# Editing a minibinder against a T9SS type A sorting domain-containing protein

The target is a T9SS type A sorting domain-containing protein.

Target sequence: MPDIGADETDIISGIEPVSTTTIPNDYNLYQNYPNPFNPSTTIEFALPAPGFVTLSIFNILGEKVATLVSENLVAGNYKYHWNAKGMTSGVYLYKLEAGNNILVRKMILLR

Starting binder sequence: SIIEKQSEAFDRLMKIVGDFFIENSGESFRLTKEADDGQYIFKVKGDGEGKRYFDAAMDLLFSRMRKIEKELEQ

Computed backbone of the complex, before any changes:
């Protein structure tokens, strides 16, 4: 996406559309939003290199309750939506495994 | 509330895990960031040892959380 409102600029000499995608410098797992959530939240993460990626959700007892990502992805920034329909209020963990990195964060479901 | 107690217990146990990773920090492990934005990021570098170690630490944390959950259900 061009960073200036996805805009093409046309002048006398002609200009190619500007669309920049910043390749992340490192693996990152961001705070979900909203948090606390009810019942839906968005999880974002960043990949500096291509590879097989998993993004999984666990309850506080360590049981896996969802897998949001399990596939090869290219470097870039990603957003995934989770709808916790049918899940009990409580603390949940989301875990990103990518390359040789494991990142974990906490999120809170308040139904 | 029970959720606040769960969250506090989890935070305490994750701090123990994080301190353990910091003590063993080097080429294989790194704990980044915690308390002031509520995140716990464990970047575990790249060999099977780091992953096994992380998995073992998390197994202990979850085992302790199971005990805490039973106490909260009373």
């Amino acid at each position: 996406m061009p960073d200036i409102g996805a805009d093409e600029t046309d002048i006398i000499s002609g200009i190619e559309p500007v669309s920049t995608t910043t390749i992340p410098n490192d693996y990152n797992l961001y705070q979900n939003y909203p948090n606390p959530f009810n019942p839906s939240t968005t999880i974002e993460f960043a990949l500096p290199a291509p590879g097989f990626v998993t993004l999984s959700i666990f309850n506080i007892l360590g049981e896996k309750v969802a897998t949001l990502v399990s596939e090869n992805l290219v470097a870039g920034n990603y957003k995934y939506h989770w709808n916790a329909k049918g899940m009990t209020s409580g603390v949940y963990l989301y875990k990103l495994e990518a390359g040789n990195n494991i990142l974990v964060r906490k999120m809170i479901l308040l139904r | 509330s029970i959720i606040e107690k769960q969250s506090e217990a989890f935070d305490r146990l994750m701090k123990i895990v994080g301190d353990f990773f910091i003590e063993n920090s080097g080429e294989s492990f790194r704990l980044t960031k915690e308390a002031d934005d509520g995140q716990y990021i464990f970047k575990v570098k790249g060999d099977g040892e780091g992953k096994r170690y992380f998995d073992a630490a998390m197994d202990l944390l979850f085992s302790r959380m199971r005990k805490i959950e039973k106490e909260l259900e009373q």

All structures and binding effects described here, however plausible, are computed rather than measured.

## Round 1: D11W and F62L

The D11W/F62L variant of the binder is predicted to lose much of its affinity. In the starting design, which serves as the template, D11 in helix 1 forms a salt bridge with target K106, and F62 in helix 2 lies against target I60, L61, G62 and L93. The edits remove a charge and shrink a hydrophobic side chain. The variant cannot be placed reliably on the target, so its contacts cannot show which edit matters more.

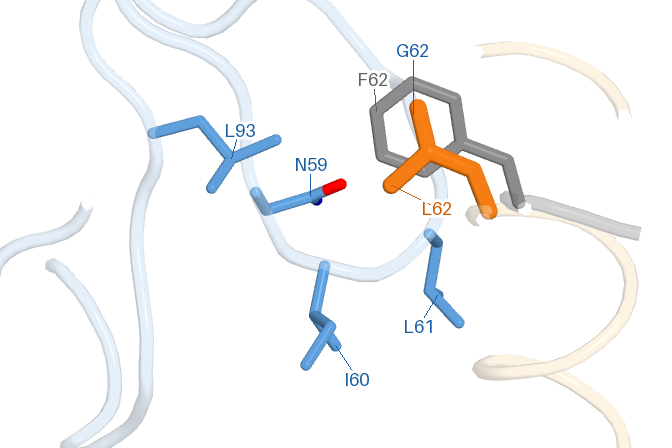
F62L near target I60, L61, G62 and L93, with the old side chain gray, the new one orange and target residues blue. Throughout, dashed lines are the polar contacts of just the one model drawn; the discussion ignores those that don't recur across predictions.

## Round 2: M58F and F62L

M58F with F62L, both in helix 2, is predicted to disfavor binding. Where M58 only grazes target L93, phenylalanine rests against L93 and V104. Leucine at 62, however, retains only target G62. The new ring seemingly fails to make up for the old one, although it may carry a cost of its own.

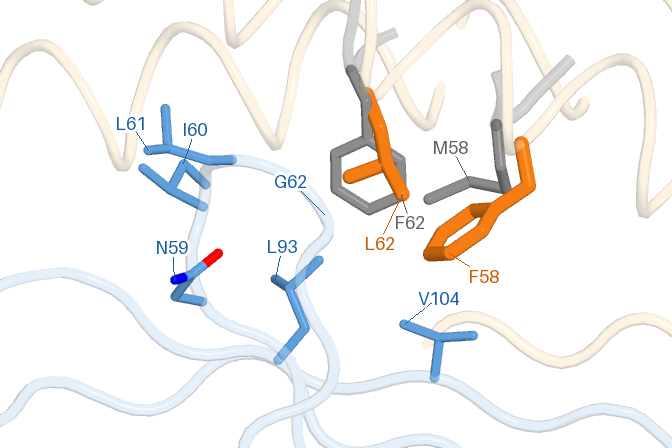
M58F and F62L with target I60, L61, G62, L93 and V104.

## Round 3: F42L

Predicted binding under F42L is preserved. F42, in strand 2, skims target I102, and leucine makes similarly faint contact with I102, L103 and V104. Neither side chain engages firmly, which may explain the even exchange. A new salt bridge from binder D36 to target R105 brings no evident benefit, and the template stands.

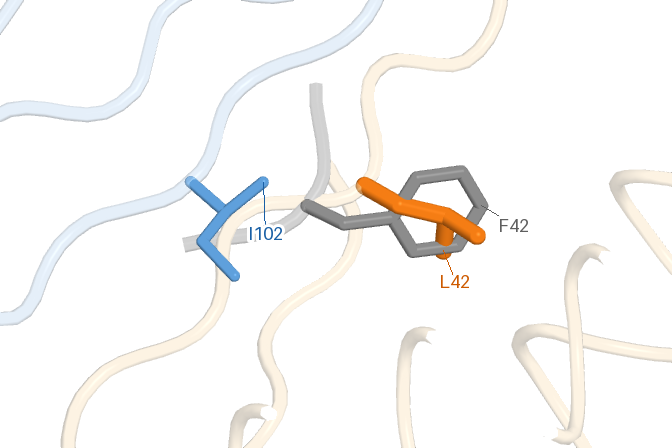
F42L beside target I102.

## Round 4: D37H and M65R

For D37H with M65R, the computed verdict is a large loss. Binder D37, in a loop, lies at the fringe of target Q31 and R105, while histidine finds no lasting partner. In helix 2, arginine at 65 still meets target I60, as methionine does. Losing an acid near R105 and placing a charge beside hydrophobic I60 could both be costly, but the pair does not separate them.

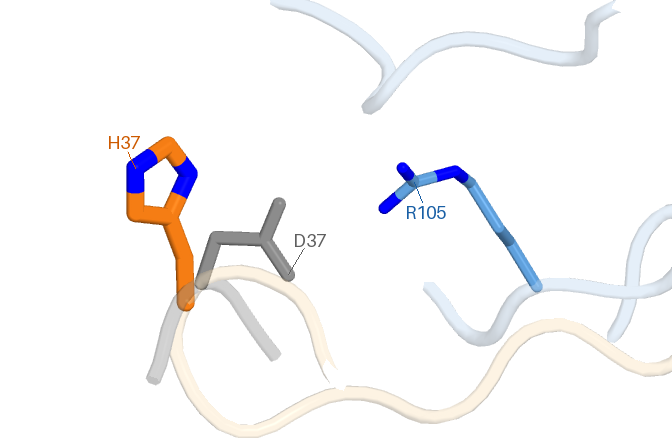
D37H near target R105.

## Round 5: K43A

In the presence of K43A, modelled binding appears unaffected. Binder K43, in strand 2, gives up its salt bridge with target D26, and alanine settles against target L103. Binder F42 also gains a backbone hydrogen bond with target V104. The salt bridge seems dispensable, or is offset by closer strand pairing. The edit is not kept.

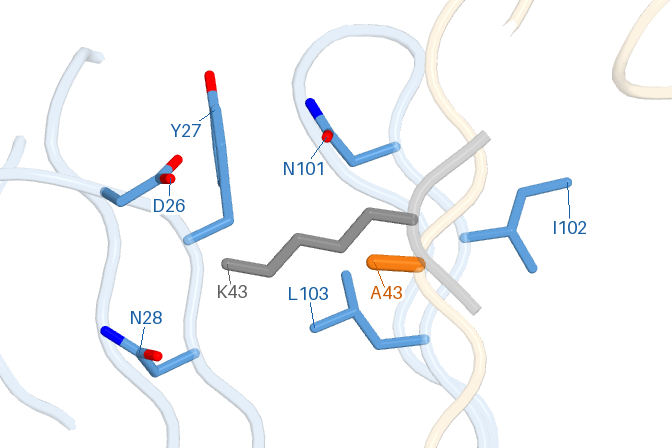
K43A with target D26, Y27, N101 and L103.

## Round 6: F29L and Y40W

The F29L/Y40W variant is expected to keep its affinity. Position 29, in strand 1, has no persistent target contact with either side chain. In strand 2, Y40 brushes target V104, and tryptophan brushes V104 and R105. Both positions appear peripheral to recognition, and the template is unchanged.

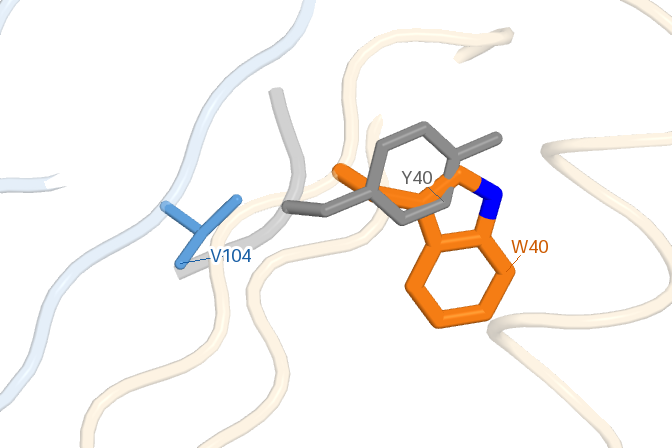
Y40W beside target V104.

## Round 7: Q39N

Q39N, in strand 2, has a neutral predicted influence on binding. Glutamine lies along target R105, whereas the shorter asparagine hydrogen-bonds to target Q31. Binder I41 takes over the contact with R105, so the interface seems to redistribute its contacts without net profit. Q39 stays.

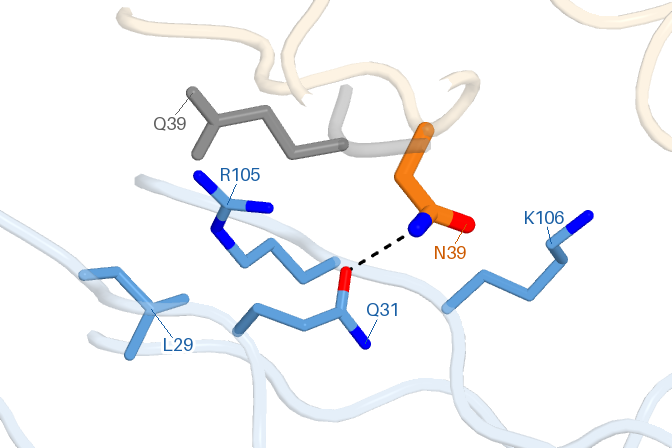
Q39N among target L29, Q31, R105 and K106.

## Round 8: I41Y

Computed binding under I41Y holds steady. Isoleucine in strand 2 touches target L103, while tyrosine leans on R105. Backbone hydrogen bonds appear from binder F42, V44 and G46 to target V104, I102 and N100, respectively. Fuller strand pairing is evidently no guarantee of a gain, and the edit is set aside.

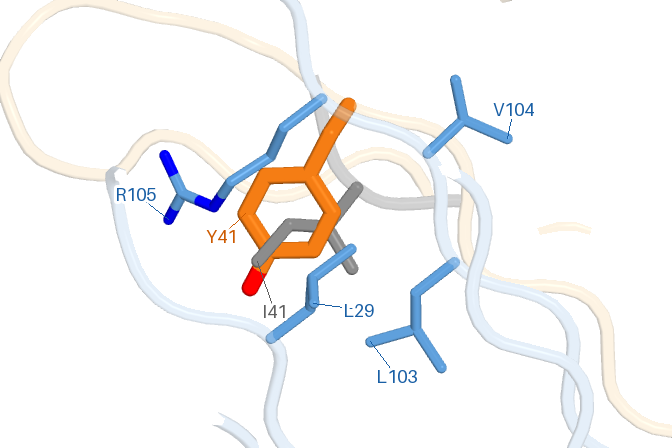
I41Y with target L103, V104 and R105.

## Round 9: M65Q and E69D

The predicted verdict on M65Q with E69D is a loss. In helix 2, glutamine at 65 maintains the contact with target I60 but offers it a polar amide in place of a thioether. E69 reaches target I60 and L61, while the shorter aspartate reaches only I60. Either edit could weaken the cover over this hydrophobic loop.

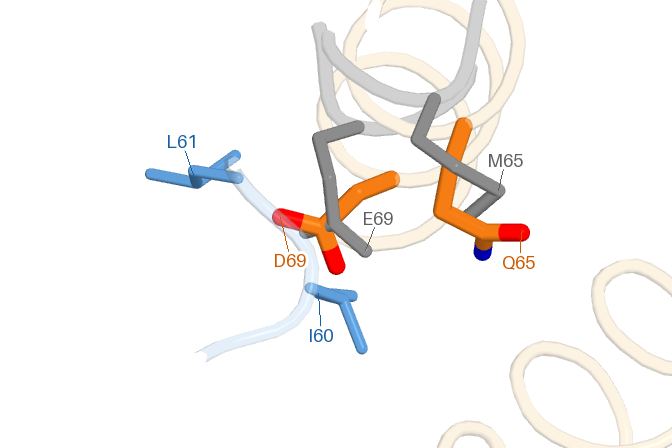
M65Q and E69D beside target I60 and L61.

## Round 10: F62M and E69D

With F62M and E69D present, predicted binding appears diminished. Methionine at 62 retains target I60, G62 and L93 but misses L61, and aspartate at 69 has no stable target contact. Both edits thus withdraw from L61, a plausible source of the loss, although neither is tested alone.

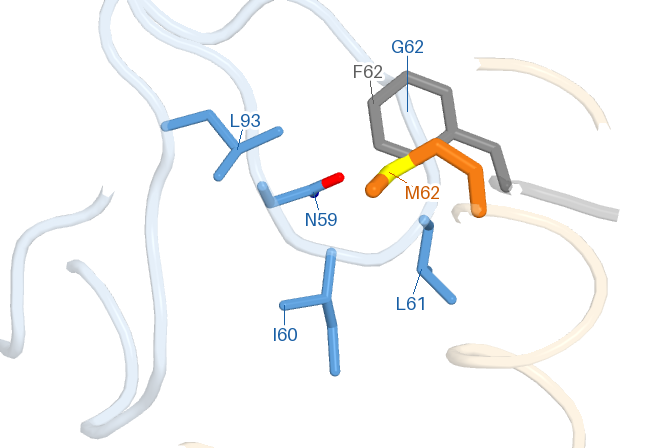
F62M with target I60, L61, G62 and L93.

## Round 11: M65I

The M65I variant suffers a large predicted loss of affinity. Isoleucine still touches target I60, so the contacts do not explain the result. Branching near the backbone may suit helix 2 or the local fit poorly. Together with the arginine and glutamine variants, this suggests that the position wants a side chain both flexible and nonpolar.

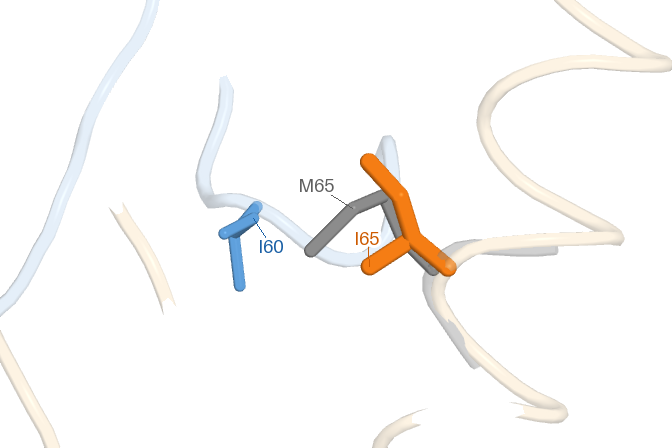
M65I beside target I60.

## Round 12: F54Y

F54Y, in helix 2, is modelled as neutral for binding. The ring stays against target I102 and V104, and tyrosine additionally reaches K95. The shared aromatic ring probably does the useful work, with the hydroxyl merely tolerated. The template keeps F54.

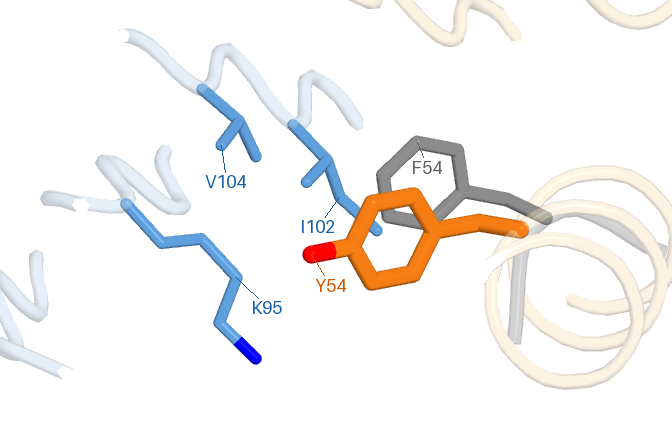
F54Y with target K95, I102 and V104.

## Round 13: Q39W

Under Q39W, expected binding is essentially unchanged. Tryptophan exchanges glutamine's contact with target R105 for contacts with Q31 and K106, including a hydrogen bond to Q31. Since asparagine fares similarly, this position seems indifferent to size. The edit is not adopted.

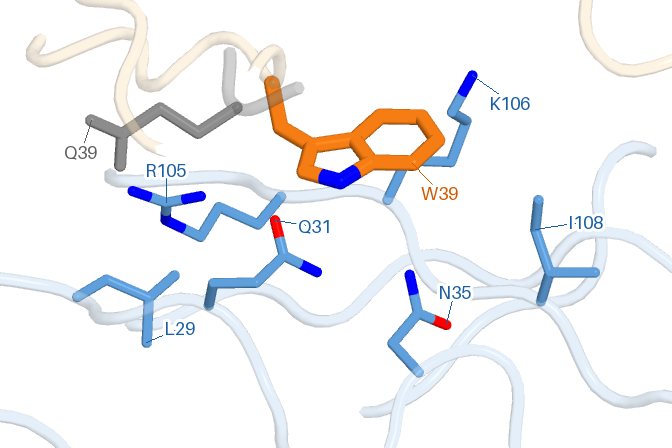
Q39W near target Q31, R105 and K106.

## Round 14: F42W

For F42W, the computed verdict is a gain. Whereas phenylalanine only skims target I102, tryptophan sits against V104, and its backbone hydrogen-bonds to that residue. Binder F10 also picks up target V91. The same backbone bond appears in neutral variants, so the larger ring is the likelier cause, supplying a firm hydrophobic contact that neither phenylalanine nor leucine makes. F42W enters the template.

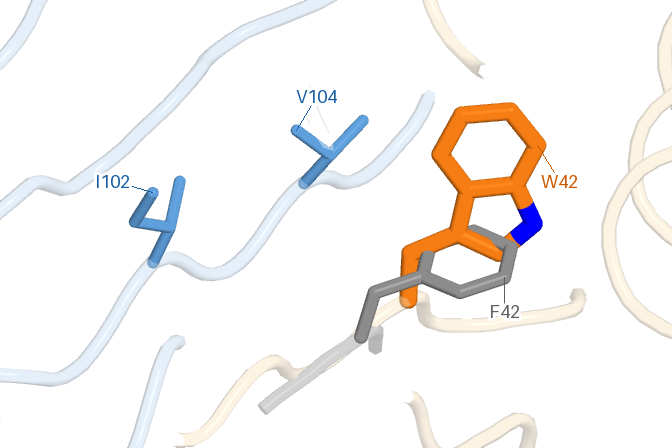
F42W with target I102 and V104.

## Round 15: S7Q and K43L

In the presence of S7Q and K43L, modelled binding appears greatly diminished. Binder S7, in helix 1, hydrogen-bonds to target K106, but glutamine loses this bond and lies against I108. Leucine at 43 keeps target L103 while giving up the salt bridge to D26 and a hydrogen bond to the Y27 backbone. The tolerance of K43A casts suspicion on S7Q, though that result involves another side chain and an earlier template.

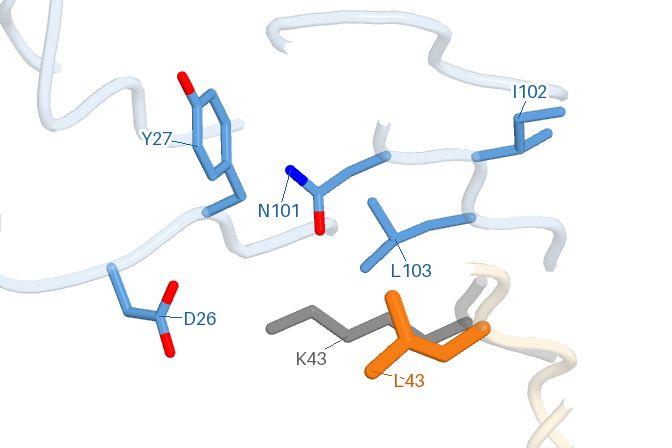
K43L with target D26, Y27 and L103.

## Round 16: D11W

The D11W variant is predicted to lose affinity heavily. The salt bridge to target K106 disappears, and tryptophan makes only glancing contact with the lysine. A bulky neutral ring is apparently no substitute for a complementary charge. This edit alone could account for much of the loss in round 1.

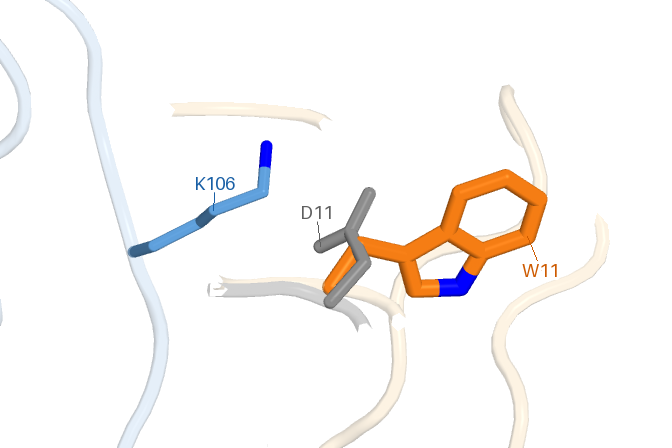
D11W beside target K106.

## Round 17: V44A

V44A, in strand 2, is predicted to favor binding. Valine and alanine make the same backbone hydrogen bond with target I102, so the differences lie elsewhere. Binder Q6 gains a hydrogen bond to the target V91 backbone, binder D37 forms a salt bridge with target R105, and binder K43 meets target N101, while the bond from binder Q39 to target Q31 lapses. The smaller side chain may let the binder seat itself better. V44A joins F42W in the template.

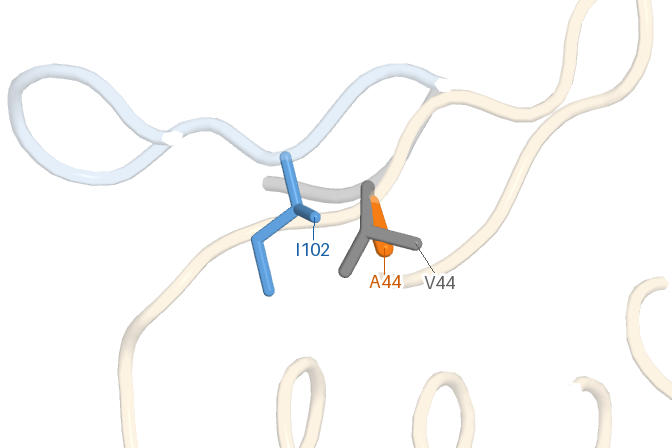
V44A beside target I102.

## Round 18: Q6L and G46A

Predicted binding under Q6L with G46A is improved. In helix 1, leucine gives up glutamine's hydrogen bond to the target V91 backbone but stays against I60, a better match for a nonpolar side chain. In strand 2, alanine preserves the backbone bond to target N100 and may be less flexible than glycine. Binder F62 extends to target F58, D36 replaces D37 as the binder's partner for target R105, and binder K43 loses target D26 and N101. Both edits are kept, with their separate contributions unresolved.

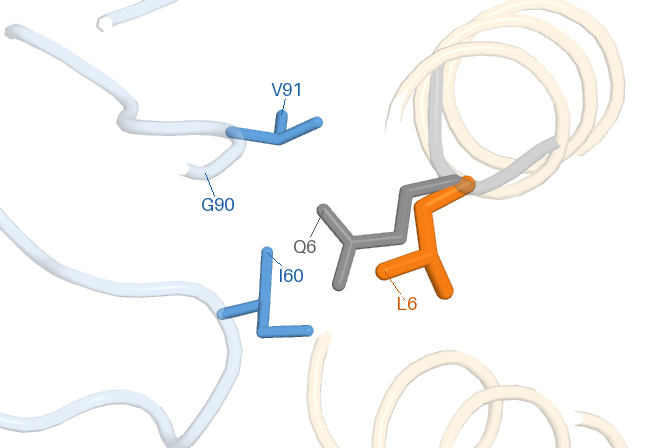
Q6L with target I60, G90 and V91.

## The final design

The best design carries Q6L, F42W, V44A and G46A. Its interface is modelled with confidence, and its predicted binding is far better than that of the starting design.

Final binder sequence: SIIEKLSEAFDRLMKIVGDFFIENSGESFRLTKEADDGQYIWKAKADGEGKRYFDAAMDLLFSRMRKIEKELEQ

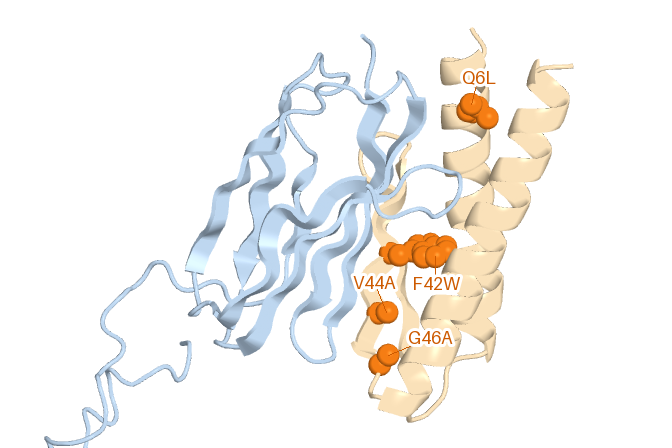
The final complex, with the target pale blue, the binder pale orange and the side chains that differ from the start as orange spheres.

## What the target wants from a binder

The predictions favor broad hydrophobic cover over target I60, L61 and L93, supplied by binder L6, F10, M58, F62 and M65, with the long side chains of R66 and E69 alongside. They favor methionine at 65, where even isoleucine is costly. Smaller side chains at 62 and 69 also look best avoided, although that evidence comes only from paired edits.

At target K106, the predictions favor an acid at binder position 11 over a bulky neutral ring and, less certainly, a small hydrogen-bonding serine at 7.

Along the target strand leading from N100 to V104, they favor backbone pairing with binder positions 42, 44 and 46, with a large aromatic at 42 and a small side chain at 44. Either phenylalanine or tyrosine at binder position 54 suits target I102 and V104. Binder positions 29, 39, 40 and 41 tolerate the substitutions tried, but extra bulk or polar contacts around target Q31 and R105 bring no predicted advantage by themselves.